# Side-chain edits in a minibinder against a TonB C-terminal domain

A proline set in a β-strand lay at the heart of the site, with a helix on one side and further strands on the other. The target was a TonB C-terminal domain-containing protein from Marinobacter similis, and the binder was a helical miniprotein of 75 residues. All structures, and all gains, losses and ties in binding, were computed rather than measured.

Target sequence: MASKAQQQSTGRASQERAGGTRGDAKSYFAKLMAWLHQHKDYPPELKKEKVQGVVVIKFSINQRGEVISASIKTGSGHASLDQAALDMLERANPVPPIPEAMARERLTLAIPVEYSLITR

Starting binder sequence: QDDDEYALYKYLLKIYARYLLRAYERAERAEASGDGSLKDAVIDLERKREVLRRMFEIAREFFSEKEFEEFLAQQ

Modelled complex:
Amino acid sequence: MASKAQQQSTGRASQERAGGTRGDAKSYFAKLMAWLHQHKDYPPELKKEKVQGVVVIKFSINQRGEVISASIKTGSGHASLDQAALDMLERANPVPPIPEAMARERLTLAIPVEYSLITR
Amino acid sequence: QDDDEYALYKYLLKIYARYLLRAYERAERAEASGDGSLKDAVIDLERKREVLRRMFEIAREFFSEKEFEEFLAQQ
């Protein structure tokens, strides 16, 4: 972990610059996005009424992956879709924990959530 | 801290760019096949464009001007 390789500015050894290596962060975010996708449901009543859109949610997580705050950053124009995105996050809570290699106690993220009847 | 968020938004932009490309390919096939499905494919394409646009808006909050220009140059 805290190897002597950081005596020269190698990316993986710069513990003070950022959490972990770029590979660790990329790997975690891939896992996080897959996890959120698994908990995304299109509410049947909204699907039946063909309510579609894109909502941007903003949320914070702690080291254990617990969601400590969440809000709508940019609404879809449909309060029902906005709520569906927040409900998705609640079902996904807790999300995968922040890897210790990233050395973060908290992450605050904003992501778009798309509700579309056309898949693929 | 900015490095982690930068890595996240680069990763997400790549994914959604791929989804946009697939939506373009789907629309091209729908046009070539006659139609019936072209209207839906165009709607899907516009949705993917909207997602990518919102990702760019978010990314500008976390990228320096130089980092953002570098990301755009890769596209």

In the starting model, binder helix 1 lay against the target's Phe29, Met33 and Leu109, with acidic residues near its start paired with target Arg104. Helix 2 crossed the target's Val54, Pro112 and Glu114. Each variant was made from the best design so far and compared with it.

## 1. Arg47Tyr

With Arg47Tyr, the binder was expected to bind more tightly. In helix 2, the arginine had packed against the target's Gln52; the tyrosine kept that contact and added Gly53. A flat ring may have suited the exposed backbone of glycine better than a flexible, charged chain. Although two helix 1 contacts were lost, the edit was carried forward.

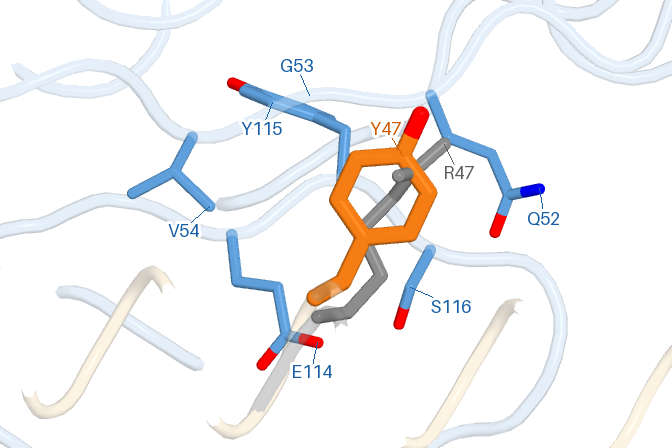
Arg47Tyr near target Gln52, Gly53 and Glu114, with the old side chain in gray, the new one in orange and target residues in blue. Throughout, dashed lines are the polar contacts of just the one model drawn; the text counts only contacts that most of the models share.

## 2. Leu8Val/Tyr16Gln/Val51Phe

In the Leu8Val/Tyr16Gln/Val51Phe variant, predicted recognition of the target was far poorer, and no reliable binding pose emerged. Binder Leu8 had rested on the target's Phe29 and Leu109, Tyr16 had grazed Pro112 and Glu114, and Val51 had sat against Val54, Pro112 and Glu114. Lost packing at position 8 or crowding at 51 was plausible, but no single edit could be blamed.

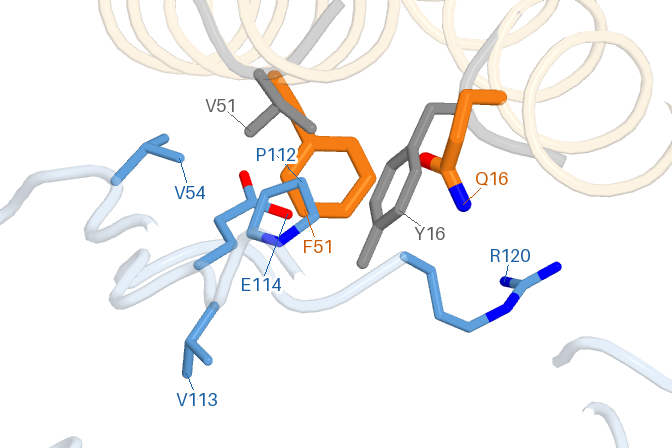
Val51Phe and Tyr16Gln near target Val54, Pro112 and Glu114.

## 3. Asp44Tyr

The Asp44Tyr variant's modelled binding fell far short of the best design so far. The helix 2 aspartate had packed against the target's Ile118, close to the like charge of Glu114. Removing that charge might have seemed helpful, yet the complex could no longer be placed with confidence, perhaps because the ring was too large.

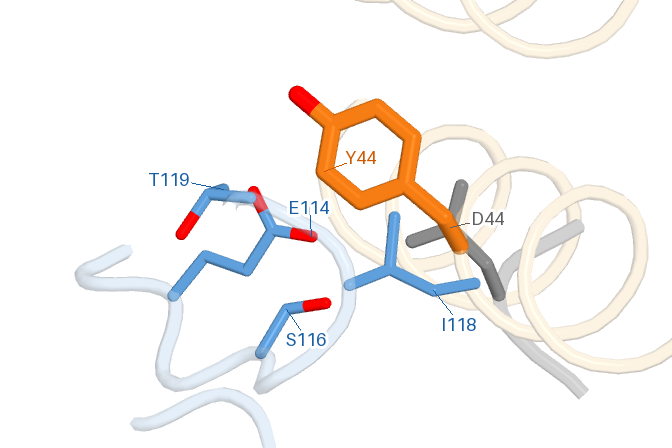
Asp44Tyr near target Glu114, Ser116 and Ile118.

## 4. Arg54Tyr

Adding Arg54Tyr was predicted to make binding much weaker. The helix 2 arginine had lain across the target's Val56 and Thr74, and tyrosine touched both as well as Val54. The packing contacts therefore did not explain the loss; arginine's charge, reach or hydrogen-bonding capacity may have mattered.

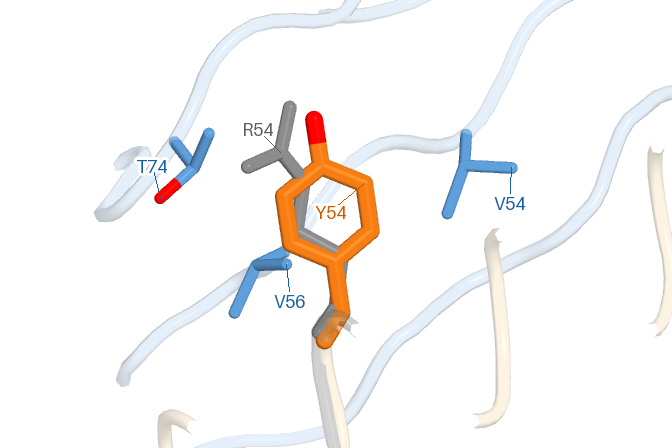
Arg54Tyr near target Val54, Val56 and Thr74.

## 5. Leu8Phe

With Leu8Phe, tighter binding was expected. In helix 1, leucine had touched the target's Phe29 and Leu109, while phenylalanine also reached Met33 and Ile111. The larger ring probably filled this hydrophobic hollow between helix and strand more completely. Binder Tyr11 also regained target Phe29, and binder Tyr47 met target Ser116. The edit was kept.

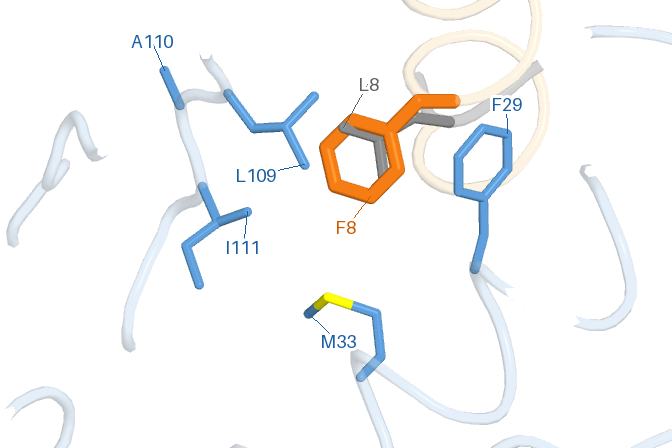
Leu8Phe among target Phe29, Met33, Leu109 and Ile111.

## 6. Val51Thr

In the Val51Thr variant, computed recognition was about equal to that of the best design so far. Threonine, similar to valine in shape, still packed against the target's Val54 and Pro112 from helix 2 and now formed a hydrogen bond with Glu114. That bond may only have repaid the cost of shielding a hydroxyl from water. Val51 stayed.

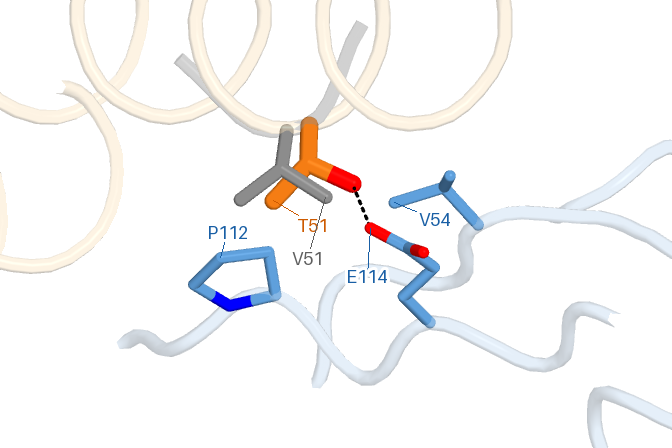
Val51Thr near target Val54, Pro112 and Glu114.

## 7. Arg22Ala

The Arg22Ala variant's predicted binding paralleled that of the best design so far. Neither side chain at this helix 1 position held a lasting contact with the target, so there was apparently little to lose. The edit was not adopted.

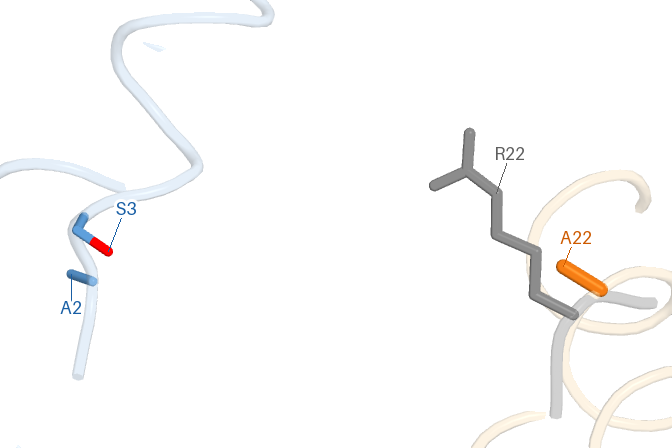
Arg22Ala with target Ala2 and Ser3.

## 8. Ala7Ile

Adding Ala7Ile was expected to make little difference to binding. The helix 1 alanine had only brushed the target's Phe29, whereas isoleucine packed against Arg22, Ala25, Lys26 and Phe29. Contact with this partly polar helix face seemed to be worth little, and alanine was retained.

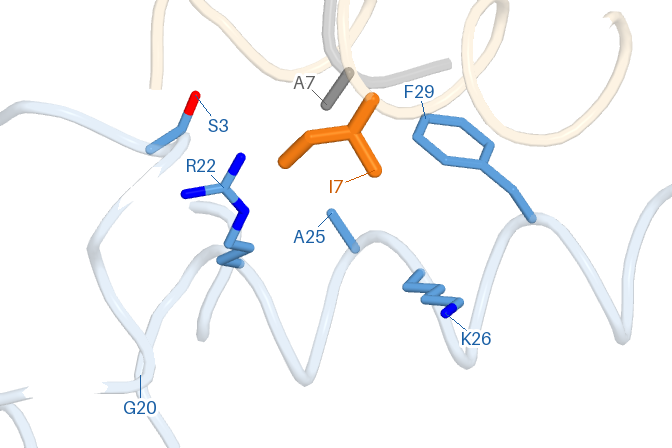
Ala7Ile near target Arg22, Ala25, Lys26 and Phe29.

## 9. Tyr19Phe

With Tyr19Phe, the binder was expected to bind about as tightly. The helix 1 tyrosine had touched the target's Ala2 and formed a hydrogen bond with the backbone of Ser3. Phenylalanine, lacking the hydroxyl, kept neither contact, which suggested that the target's N-terminus contributed little. Tyr19 stayed.

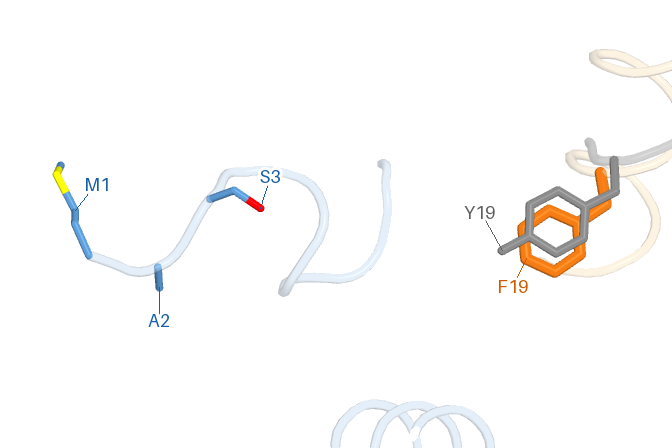
Tyr19Phe near target Met1, Ala2 and Ser3.

## 10. Arg22Tyr/Tyr47Lys/Lys48Tyr

In the Arg22Tyr/Tyr47Lys/Lys48Tyr variant, predicted recognition was far poorer. Lysine at binder position 47 still touched the target's Glu114 and Ser116 but lost Gln52 and Gly53. Tyrosine at 48 gave up both the packing and the salt bridge with Glu114, while binder position 22 remained out of contact. The helix 2 losses were the likelier cause, although their shares could not be separated.

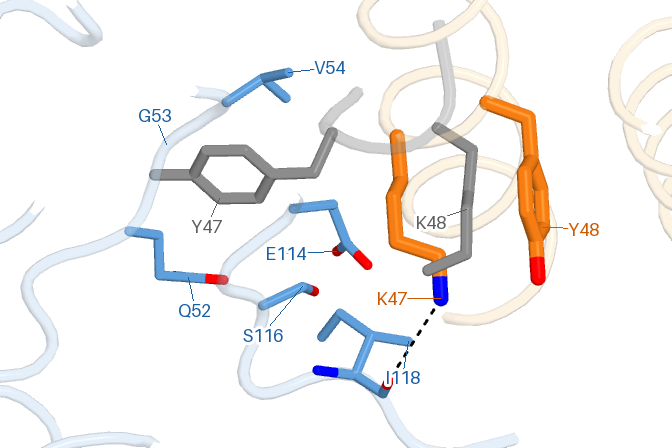
Tyr47Lys and Lys48Tyr near target Gln52, Gly53, Glu114 and Ser116.

## 11. Tyr47Ile/Val51Thr/Glu69Arg

The Tyr47Ile/Val51Thr/Glu69Arg variant's modelled binding outperformed the best design so far. Binder Ile47 preserved the tyrosine's contacts with the target's Gln52, Gly53, Glu114 and Ser116. Binder Thr51 left target Val54, stayed on Pro112 and formed a hydrogen bond with Glu114. Position 69, in helix 3, made no stable contact before or after.

The pose also shifted. Binder Asp44 moved away from the like charge of target Glu114 and formed a hydrogen bond with Ser116, while binder Gln1 and Arg26 gained packing against target Arg104 and Ile118, respectively. This reseating may have explained the gain. Val51Thr alone had been neutral and the other edits were not isolated, so the credit went to the set, and all three were carried forward.

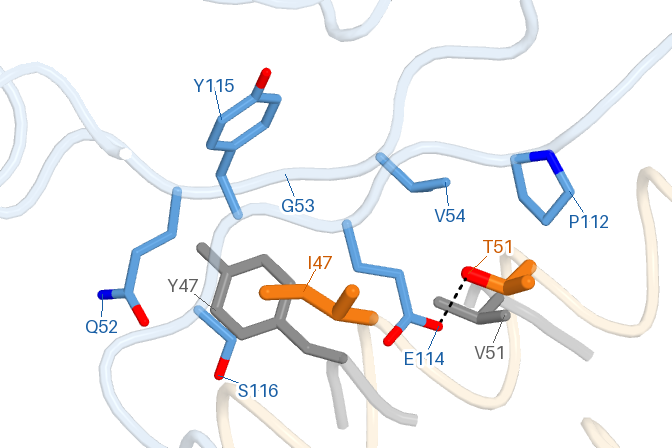
Tyr47Ile and Val51Thr near target Gln52, Gly53, Pro112, Glu114 and Ser116.

## 12. Met55Tyr

Adding Met55Tyr was predicted to weaken binding. The helix 2 methionine had packed against the target's Pro112, which tyrosine scarcely reached. Binder Tyr16 and Ile58 gained contacts, but Tyr11 and Ile47 lost some, and Arg54 lost a hydrogen bond to the backbone of target Val54. The rigid ring probably fitted the proline less well than a pliable chain and disturbed its neighbours.

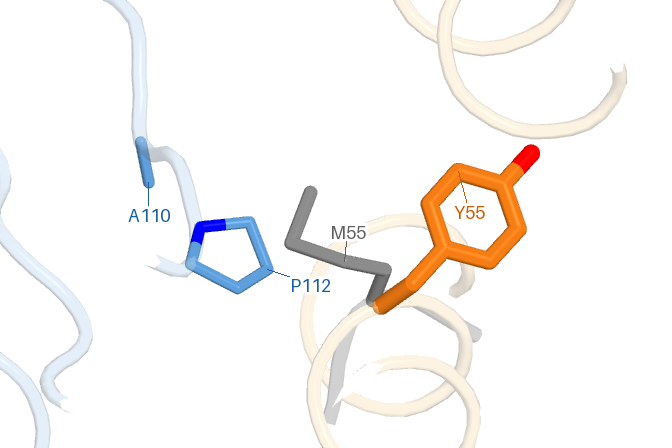
Met55Tyr near target Ala110 and Pro112.

## 13. Asp4Leu

With Asp4Leu, binding was expected to be about as tight. Near the start of helix 1, the aspartate had touched the target's Met102 and formed a salt bridge with Arg104. Leucine packed against both, so nonpolar contact may have offset the lost ion pair. Asp4 was retained.

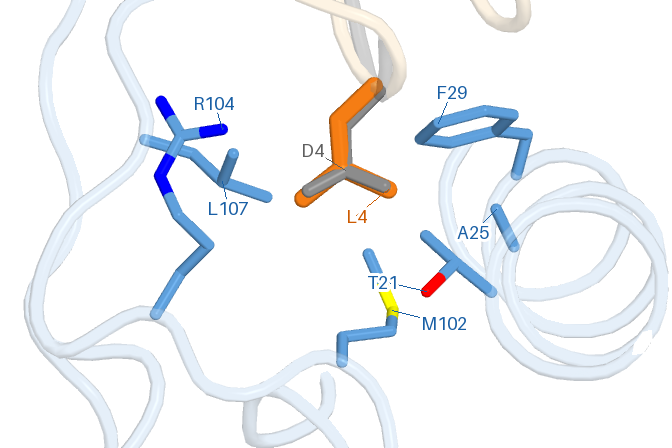
Asp4Leu near target Met102, Arg104 and Leu107.

## 14. Ala7Leu/Asp40Glu/Glu61Asp

In the Ala7Leu/Asp40Glu/Glu61Asp variant, computed recognition was essentially unchanged. Binder Leu7 packed against the target's Arg22, which alanine had only skimmed. Binder Glu40, longer than aspartate, firmed up a faint contact with target Ile118 and formed a salt bridge with Lys50. Position 61 stayed out of contact. Small losses at binder Gln1 and Tyr11 may have cancelled any gains, and the set was dropped.

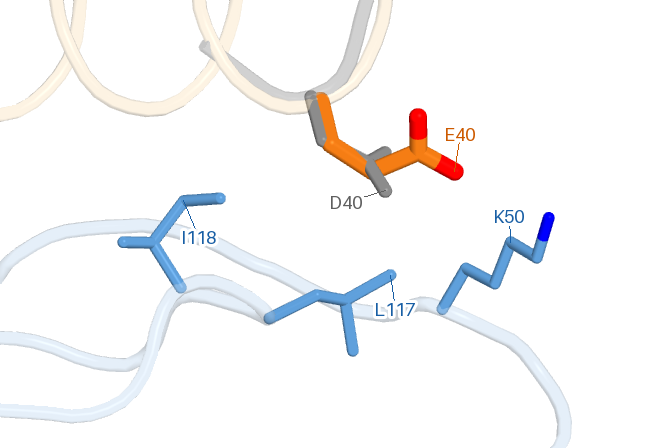
Asp40Glu near target Lys50, Leu117 and Ile118.

## 15. Asp40Glu

The Asp40Glu variant's predicted binding roughly matched the best design so far. In helix 2, glutamate packed against the target's Leu117 and Ile118, which aspartate had hardly reached. The salt bridge to target Lys50 did not recur, suggesting that it was not a dependable anchor. Asp40 stayed.

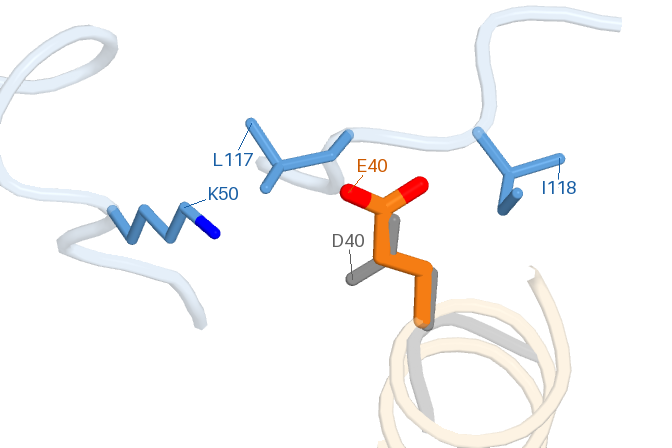
Asp40Glu near target Lys50, Leu117 and Ile118.

## 16. Tyr11Met/Tyr19Arg/Arg49Lys

Adding Tyr11Met/Tyr19Arg/Arg49Lys was expected to leave binding much the same. Binder Tyr11 had covered the target's Lys26, Phe29 and Ala30, whereas methionine touched only Phe29. Binder position 19, previously out of contact, gained a salt bridge with target Glu114, and position 49 remained free. Binder Arg54 lost a hydrogen bond to the backbone of target Thr74. Gains and losses may have balanced, and the edits were set aside.

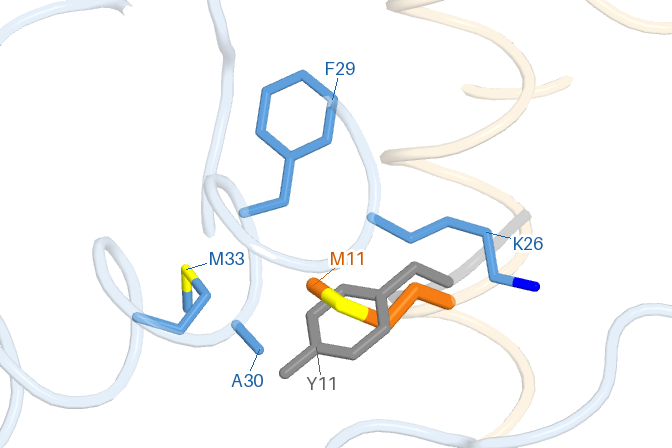
Tyr11Met near target Lys26, Phe29, Ala30 and Met33.

## 17. Tyr11Met

With Tyr11Met alone, the binder was expected to bind about as tightly. Methionine kept the target's Phe29 and Ala30 but lost Lys26, while binder Tyr19 picked up contact with target Arg120. An aromatic ring seemed unnecessary at this helix 1 position, but the edit was not kept.

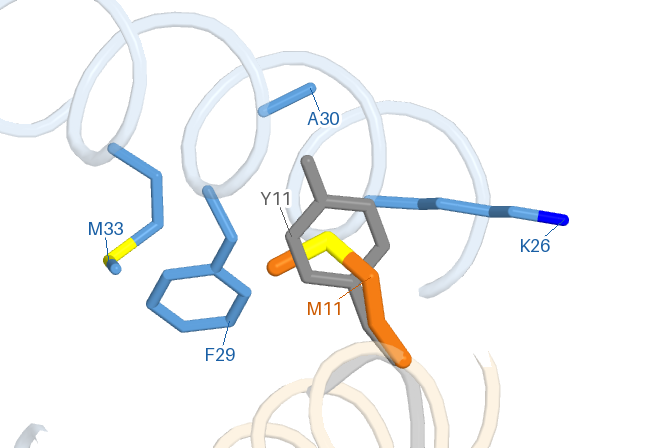
Tyr11Met near target Lys26, Phe29, Ala30 and Met33.

## 18. Arg22Ala

In the Arg22Ala variant, now made on the newer design, predicted recognition was again about equal. Neither arginine nor alanine engaged the target persistently, which supported the view that this binder side chain was dispensable. The best design so far was unchanged.

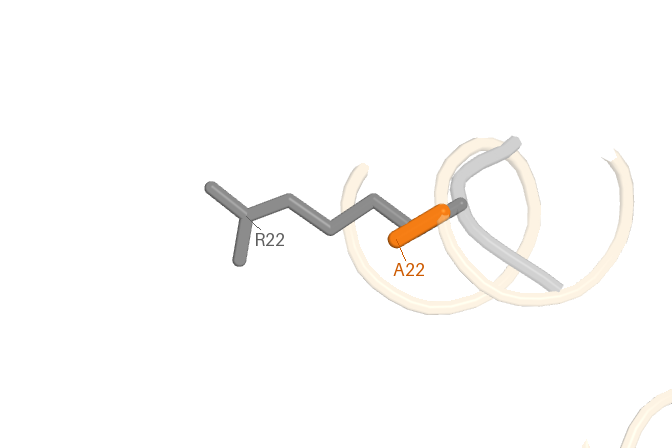
Arg22Ala, with no target residue close enough to be drawn.

## The resulting design and the target's preferences

The best design overall was variant 11, which differed from the start by Leu8Phe/Arg47Ile/Val51Thr/Glu69Arg. It was predicted to bind far better than the starting binder, and its interface was modelled with confidence.

Final binder sequence: QDDDEYAFYKYLLKIYARYLLRAYERAERAEASGDGSLKDAVIDLEIKRETLRRMFEIAREFFSEKEFREFLAQQ

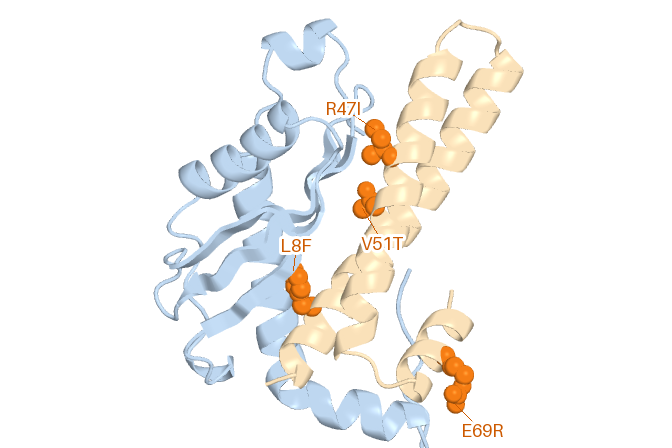
The final complex, with the target in pale blue, the binder in pale orange and side chains differing from the start as orange spheres.

On helix 1, the predictions favored a large hydrophobic side chain at binder position 8, with phenylalanine filling the hollow formed by the target's Phe29, Met33, Leu109 and Ile111. Binder positions 4, 7, 11, 19 and 22 tolerated the substitutions tried singly, and extra contacts at the rim brought no clear benefit.

On helix 2, they favored an uncharged side chain at 47, tyrosine or isoleucine, against the target's Gln52 and Gly53. At 51, a small branched residue suited target Pro112 and Glu114, and flexible methionine at 55 covered the same proline. Arginine was preferred at 54, where in the final model it formed hydrogen bonds with the backbone of target Val54, Thr74 and Gly75. The best design also kept Asp44 bonded to target Ser116 and Lys48 paired with target Glu114, although Lys48 was never changed alone.

The predictions argued chiefly against new rings along the middle of helix 2. Tyrosine at 44, 54 or 55 was unfavorable on its own, and tyrosine at 48 and phenylalanine at 51 appeared only in combinations predicted to bind far more weakly.